# A nanobody against a DUF1987 domain

How does one binder hold both an oily patch of helix and a stretch of chain crowded with charges? This site on a DUF1987 domain-containing protein from the Bacteroidota/Chlorobiota group presents phenylalanine, alanine and proline on a helix, next to an N-terminal strand bordered by acidic loops. The first surface invites nonpolar contact, while the second offers hydrogen bonds and charge pairing.

Target: MSEDLKIDGTEDSPTIELNAERGEIVISGRSLPEDAFSFYAPVMNWISSYISSPKSESVFIFKLEYFNTASAKQIFKIVGMANDLSKTHKVSVKWYYDEGDRDMLSSGERFSKLTNLPFEYIQN

Starting nanobody: QVQLQESGGGLVQPGGSLRLSCAASGDISSIVYIGWYRQSPGKQRELVATITSGGRTGHVYSVKGRFTISRENAKNAWYLQMNSLKPEDTGVYYCHANLYGDRNSWGQGTQVTVSS

Predicted structure:
């Protein structure tokens, strides 16, 4: 079983909290890393390991204030991994957005349309 | 291909400090991130800390605030500074490189023993 991992955020990179014991994957803050592939690579590796022996229920939580196009590609990969897991286990997504932030809400809706995952949209 | 060589392990009292070093050679530009893993007696090898090529670090909760991963670019070397060591930190510590193409390279490991 994977141990819980935290990557501390900065002004331009998100905080990542990966909790195997609770089946929770939390990505929060702003995602503007110089190299999104490299930033998210350890996160992808952790999630792949988690999925090989997952909890019966998993929740993917996105509390993003902003993310750039390169990060969107990585977020989409994470959502795809959650979608694949949902074929055999209970998986849901909690997508947070600020009041009036139609772009963030719309981004969550676009990701949701490409999956069979239940998304819960939560206004901050 | 990338070769990794660890050093800096040893015997230390609880509360003590050690600094592990990982020297890399070969195709350094292929490294996506470096990780330190540990294998405690009777357990599977588990992640301890990561650092990406861009310098972003992650630590597992059991070592957060006590261990710090870092890089010295001029030497192609990575470090794990281990402070406030506890007996449960005892194990073999491995340097790991994740490479482009989802390939991985591992060092031979260095023993860390925390005992009074």

All structures and outcomes here are computed, not measured, and real binding may differ. Numbering runs sequentially along each chain and follows no antibody scheme.

At the start, the binder's V32, Y33, T50, T52 and Y100 cover the target's helix around F37, S38, A41 and P42. The binder's H59 and Y61 form backbone hydrogen bonds with the target's K6 and D4, respectively. Each candidate carries one mutation and is compared with the incumbent, the best design so far.

## Around the helix proline

What does Y33N do in the binder's CDR1? The candidate is predicted to bind far worse. The tyrosine rests against the target's A41 and P42, whereas with asparagine no reliable complex emerges. A short polar amide is probably a poor substitute for a broad ring on this nonpolar surface.

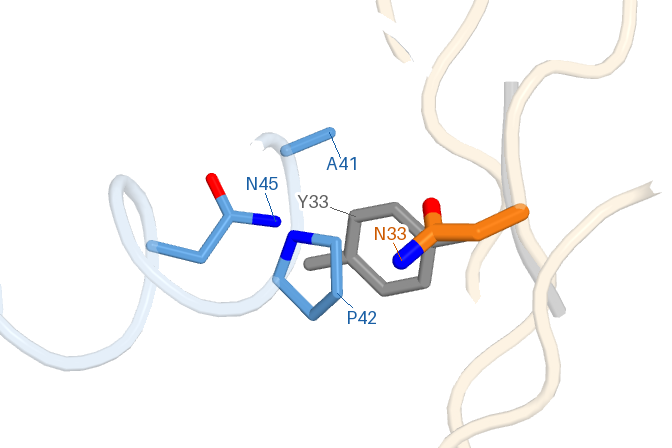
Y33N near the target's A41, P42 and N45, with the old side chain in gray, the new one in orange and target residues in blue. Only one of the repeated predictions is pictured each time, with dashes for its possible hydrogen bonds; the text follows the consensus of the predictions, so the two can differ.

How does T50A, in CDR2, compare? A much weaker binder is expected. The threonine touches the target's P42, and the alanine version has no dependable binding arrangement. Trimming the branched side chain plausibly leaves a gap beside the proline.

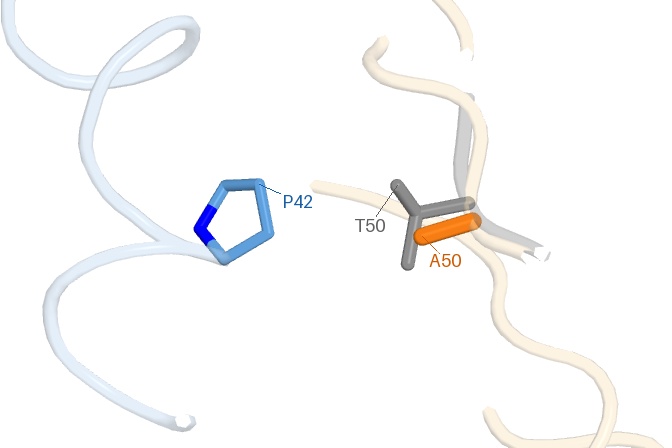
T50A beside the target's P42.

## Between strand and helix

What follows from G58P, further along CDR2? Predicted binding is far worse. The glycine only grazes the target's L5, K6 and I7, and the proline version cannot be placed with confidence. Proline adds bulk, restricts the backbone and removes an amide hydrogen, any of which could disturb the neighboring H59 as it pairs with the target's strand.

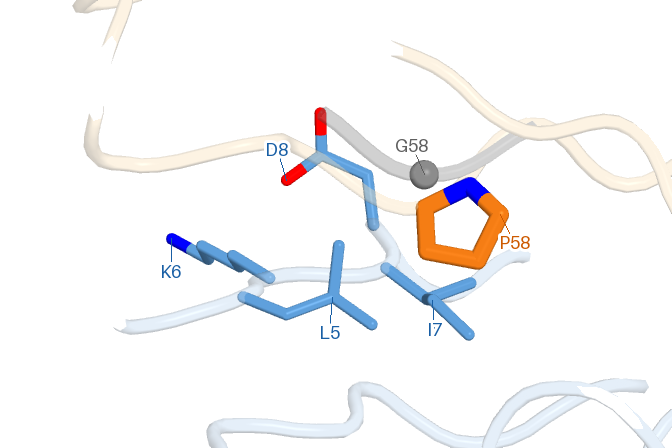
G58P laid onto the earlier design's pose, with the target's L5, K6, I7 and D8.

What happens with Y33E? This candidate is expected to be a much weaker binder. The ring's contact with the target's A41 and P42 gives way to an uncertain complex. Neither residue can compensate a negative charge, so covering them with glutamate is likely to be costly.

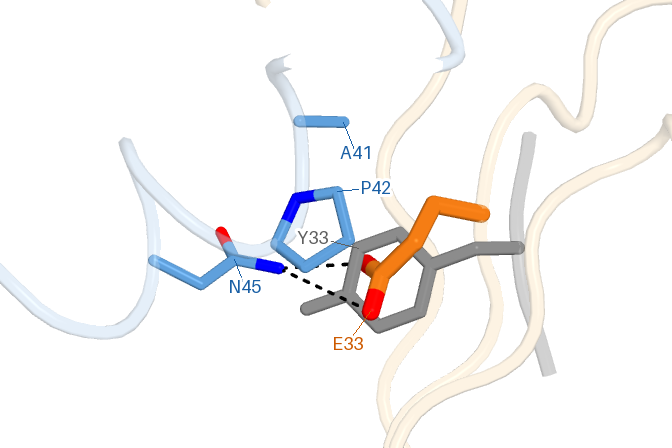
Y33E near the target's A41, P42 and N45.

What about Y33L at the same position? It is predicted to bind far worse. Leucine is nonpolar, like the target's A41 and P42 beneath the tyrosine, yet it yields no trustworthy binding geometry. Hydrophobicity alone seems insufficient, and the ring's size or flatness may matter.

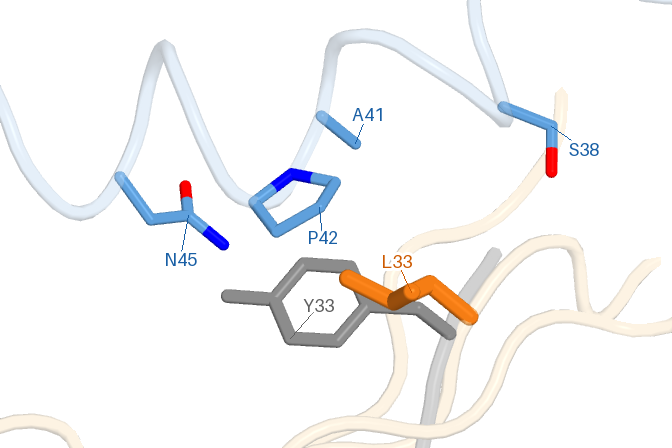
Y33L with the target's S38, A41, P42 and N45.

How does G58L fare beside the strand? The prediction is for a much weaker binder. Glycine skims the target's L5, K6 and I7, while leucine leaves the docking unresolved. Although L5 and I7 look like natural partners for it, there may be too little room between the chains.

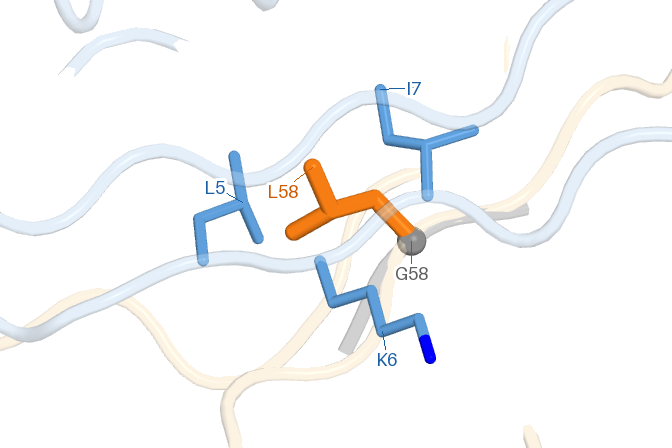
G58L overlaid on the earlier design's pose, with the target's L5, K6 and I7.

And G58W? Again the candidate is predicted to bind far worse. The glycine's light contact with the target's L5 to I7 is lost to an indeterminate complex. A bulky indole would probably hold apart backbones that must approach closely to form hydrogen bonds.

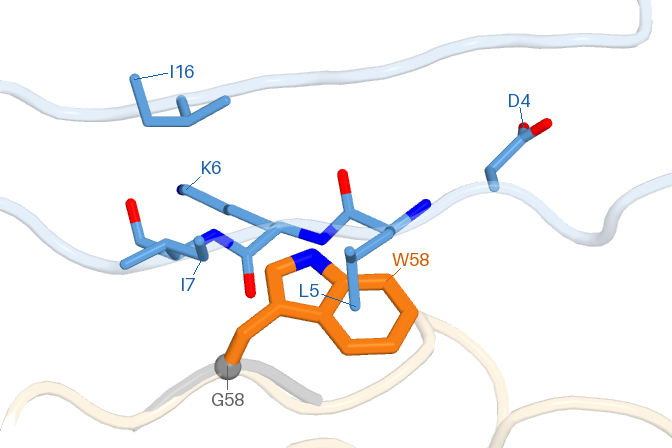
G58W superimposed on the earlier design's pose, with the target's D4, L5, K6, I7 and I16.

What is the effect of Y33F on the helix face? The candidate is expected to be a stronger binder and becomes the incumbent. Phenylalanine keeps the tyrosine's contacts with the target's A41 and P42 and also meets N45. Elsewhere, the binder's R56 loses its hydrogen bond to the target's S13. Shedding the hydroxyl may let the ring settle more snugly against the helix.

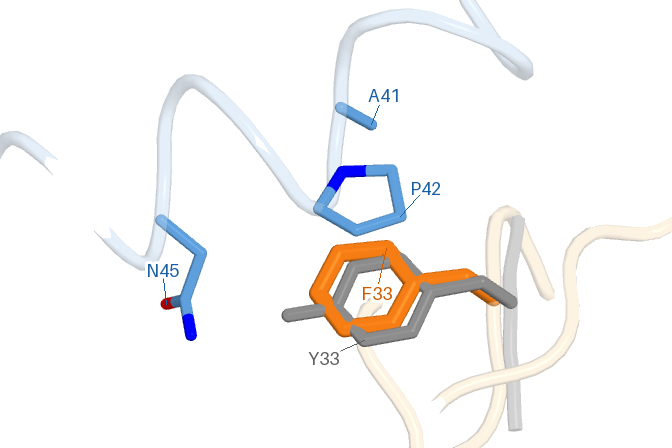
Y33F against the target's A41, P42 and N45.

Where does F33M lead from there? It leads to far worse predicted binding. Phenylalanine spans the target's A41, P42 and N45, but methionine gives no convincing complex. Its slender, flexible chain presumably cannot reproduce the rigid face of a ring.

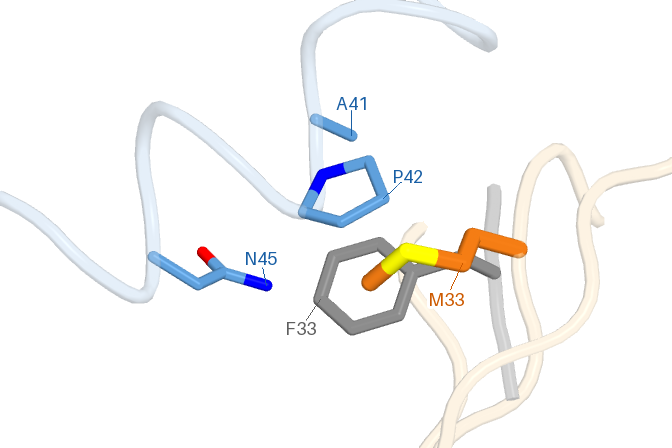
F33M near the target's A41, P42 and N45.

## CDR2 and the rim of the helix

What does T57G do to CDR2? A much weaker binder is expected. The threonine makes only glancing contact with the target's K6, I7 and D8, yet with glycine the nanobody cannot be positioned reliably. Such faint contacts do not explain the loss. One possibility is that threonine, which favors an extended backbone, helps shape this segment.

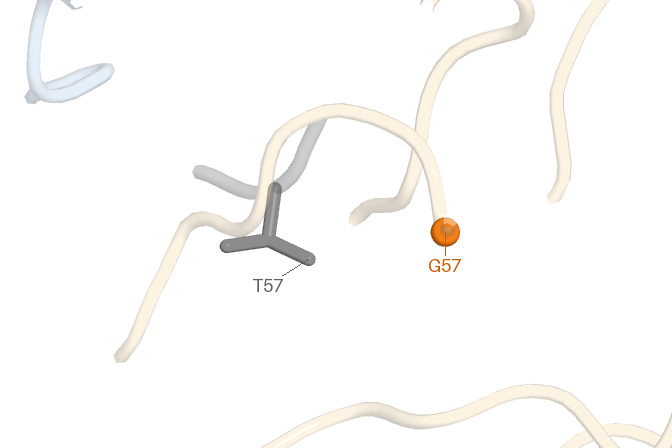
T57G laid onto the earlier design's pose, with no target residue close enough to be drawn.

How does V32F fare in CDR1? It is predicted to bind far worse. The valine sits against the target's F37 and S38, and the phenylalanine version has no well-defined bound arrangement. The larger ring may crowd a spot where the binder's Y100 also meets F37.

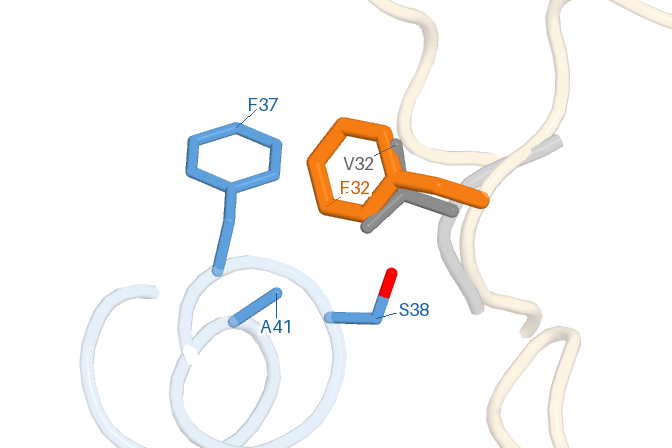
V32F with the target's F37, S38 and A41.

What comes of R56A in CDR2? The candidate is expected to be a much stronger binder and takes over as the incumbent, with F33 retained. Alanine touches the target's F39 just as arginine does. Next door, the binder's T57 gains both backbone and side-chain hydrogen bonding to the target's D8. The arginine has already lost its bond to S13, and removing its long charged chain may let CDR2 lie closer to the target.

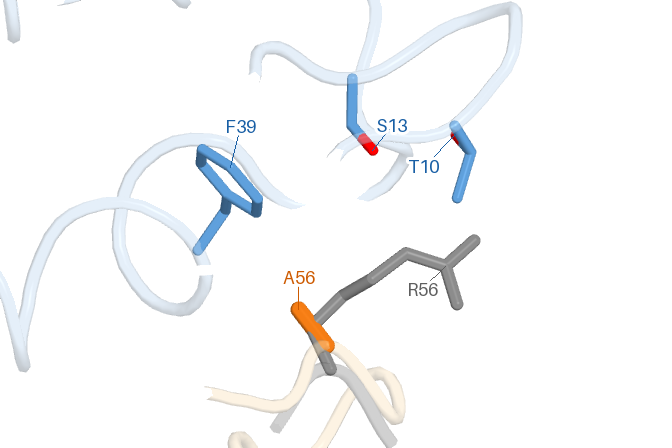
R56A with the target's T10, S13 and F39.

## The strand pairing and the helix face

How does G58Y behave in this incumbent? Predicted binding is far worse. Glycine still just brushes the target's L5, K6 and I7, and tyrosine leaves the complex uncertain. Position 58 now lies between two residues that bond to the target's backbone, T57 and H59, and a ring probably cannot fit there.

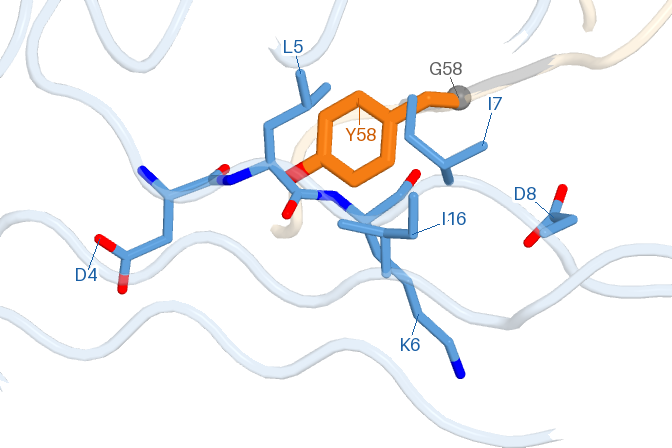
G58Y overlaid on the earlier design's pose, with the target's D4, L5, K6, I7, D8 and I16.

What does G58L do now that F33 and A56 are present? As before, a much weaker binder is expected. No dependable arrangement replaces glycine's light contact with the target's L5 to I7. The carried mutations do not appear to have opened space for leucine.

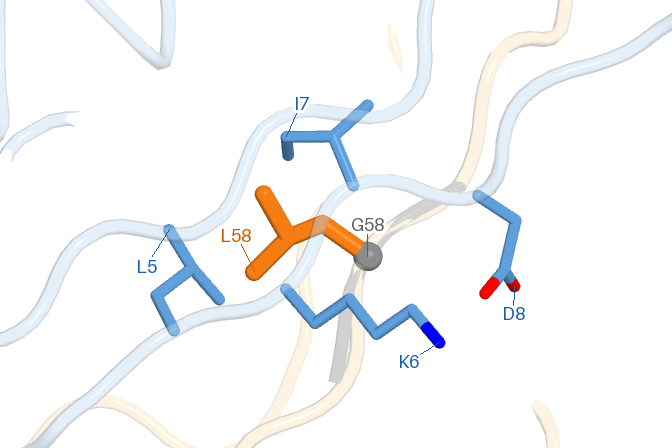
G58L superimposed on the earlier design's pose, with the target's L5, K6, I7 and D8.

And F33L, back on the helix? This candidate is predicted to bind far worse. The phenylalanine covers the target's A41, P42 and N45, while leucine again gives no credible docking. The same result in two backgrounds supports the idea that this patch prefers a flat side chain to a branched one.

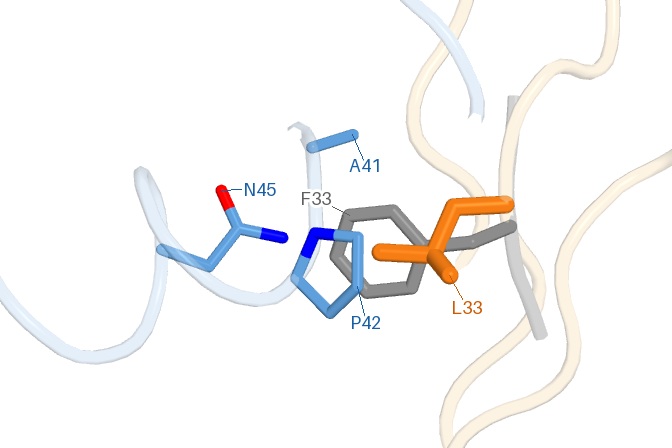
F33L near the target's A41, P42 and N45.

What about a small side chain, with G58S? It is expected to be a much weaker binder. Serine makes fuller contact with the target's L5 and I7 than glycine does, and the binder's K64 forms a salt bridge with the target's D8. However, the binder's T57 loses its hydrogen bonding to D8, and its T52 loses contact with the target's F39. Even serine seems to push CDR2 out of position, at a cost that the new contacts do not repay.

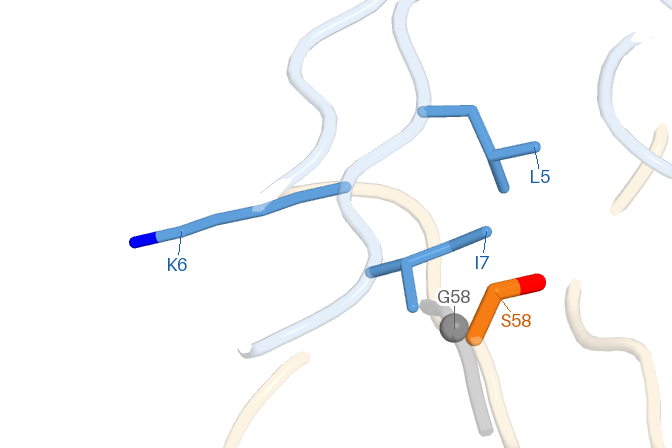
G58S against the target's L5, K6 and I7.

What results from F33D? The candidate is predicted to bind far worse. The ring's contacts with the target's A41, P42 and N45 give way to a complex that cannot be modelled reliably. Aspartate offers little surface and, like glutamate, probably pays a penalty for bringing charge to a largely nonpolar patch.

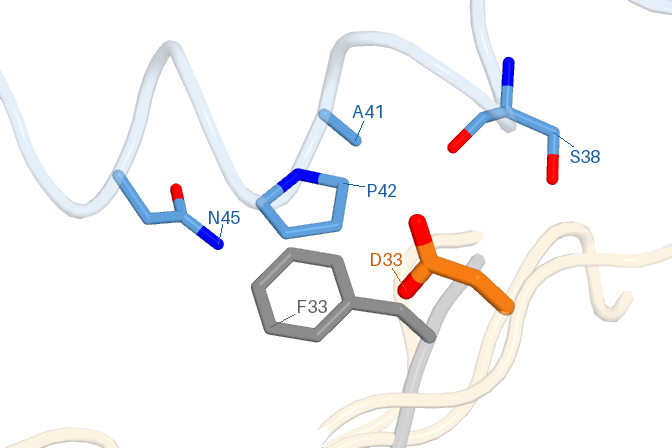
F33D with the target's S38, A41, P42 and N45.

How does T57D affect the pairing with the target? A much weaker binder is predicted. Threonine bonds to the target's D8 through backbone and side chain, whereas aspartate only skims K6, I7 and D8. The binder's S53 also loses a hydrogen bond to the target's S38, and its Y61 no longer nestles against D4 and K6. Repulsion between the aspartates may contribute, but glycine's earlier result suggests that losing threonine's shape matters too.

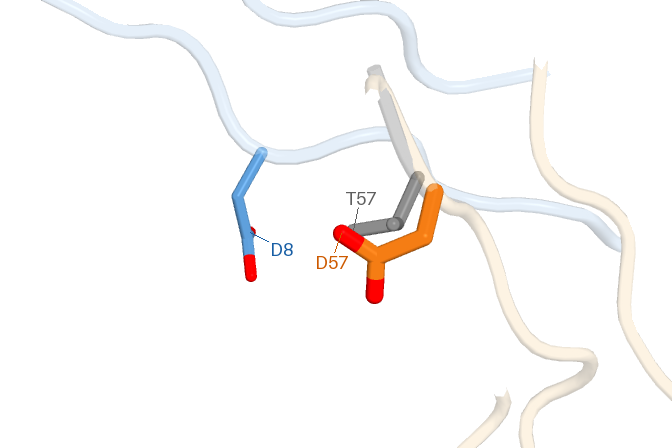
T57D beside the target's D8.

What does F33W do on the helix face? It is expected to be a stronger binder and becomes the incumbent. Tryptophan meets the same target residues as phenylalanine, A41, P42 and N45, so new partners do not explain the gain. Its broader ring system may cover the patch more completely.

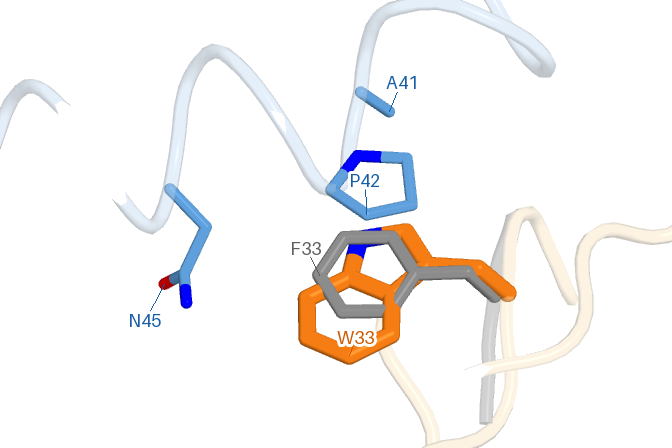
F33W against the target's A41, P42 and N45.

## What this target wants from a binder

The best design carries Y33W, reached by way of phenylalanine, and R56A. It is predicted to bind far better than the starting nanobody, and its interface is modelled with confidence.

Final nanobody: QVQLQESGGGLVQPGGSLRLSCAASGDISSIVWIGWYRQSPGKQRELVATITSGGATGHVYSVKGRFTISRENAKNAWYLQMNSLKPEDTGVYYCHANLYGDRNSWGQGTQVTVSS

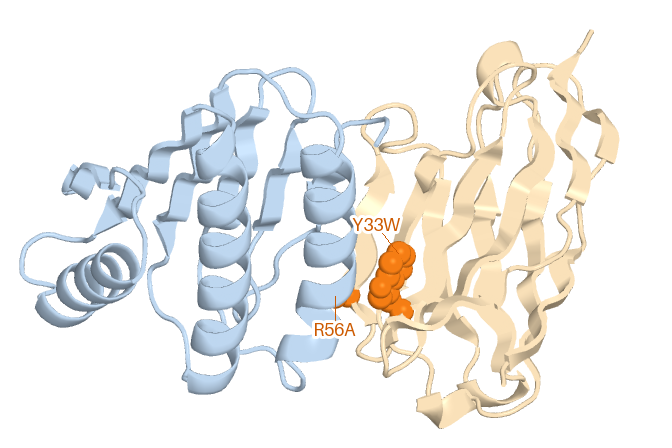
The whole final complex, with the target in pale blue, the binder in pale orange and the side chains that differ from the start as orange spheres.

On the helix, the predictions favor an aromatic ring at binder position 33 over the target's A41, P42 and N45, with tryptophan ahead of phenylalanine and phenylalanine ahead of tyrosine. Around it, they prefer valine to phenylalanine at 32, against F37 and S38, and threonine to alanine at 50, against P42. The binder's T52, S53 and Y100 complete this face, though they are never varied.

Along the target's N-terminal segment, the predictions favor a close backbone pairing, with the binder's T57, H59 and Y61 bonded to the target's D8, K6 and D4, respectively. That pairing appears best served by a small alanine at 56 beside the target's F39, threonine at 57 and glycine at 58.

They argue against acidic, small polar or nonaromatic oily side chains at 33, a large ring at 32, keeping the long arginine at 56, and glycine or aspartate at 57. They also disfavor every replacement tried at 58, where the glycine's slight contact seems to reflect a lack of room.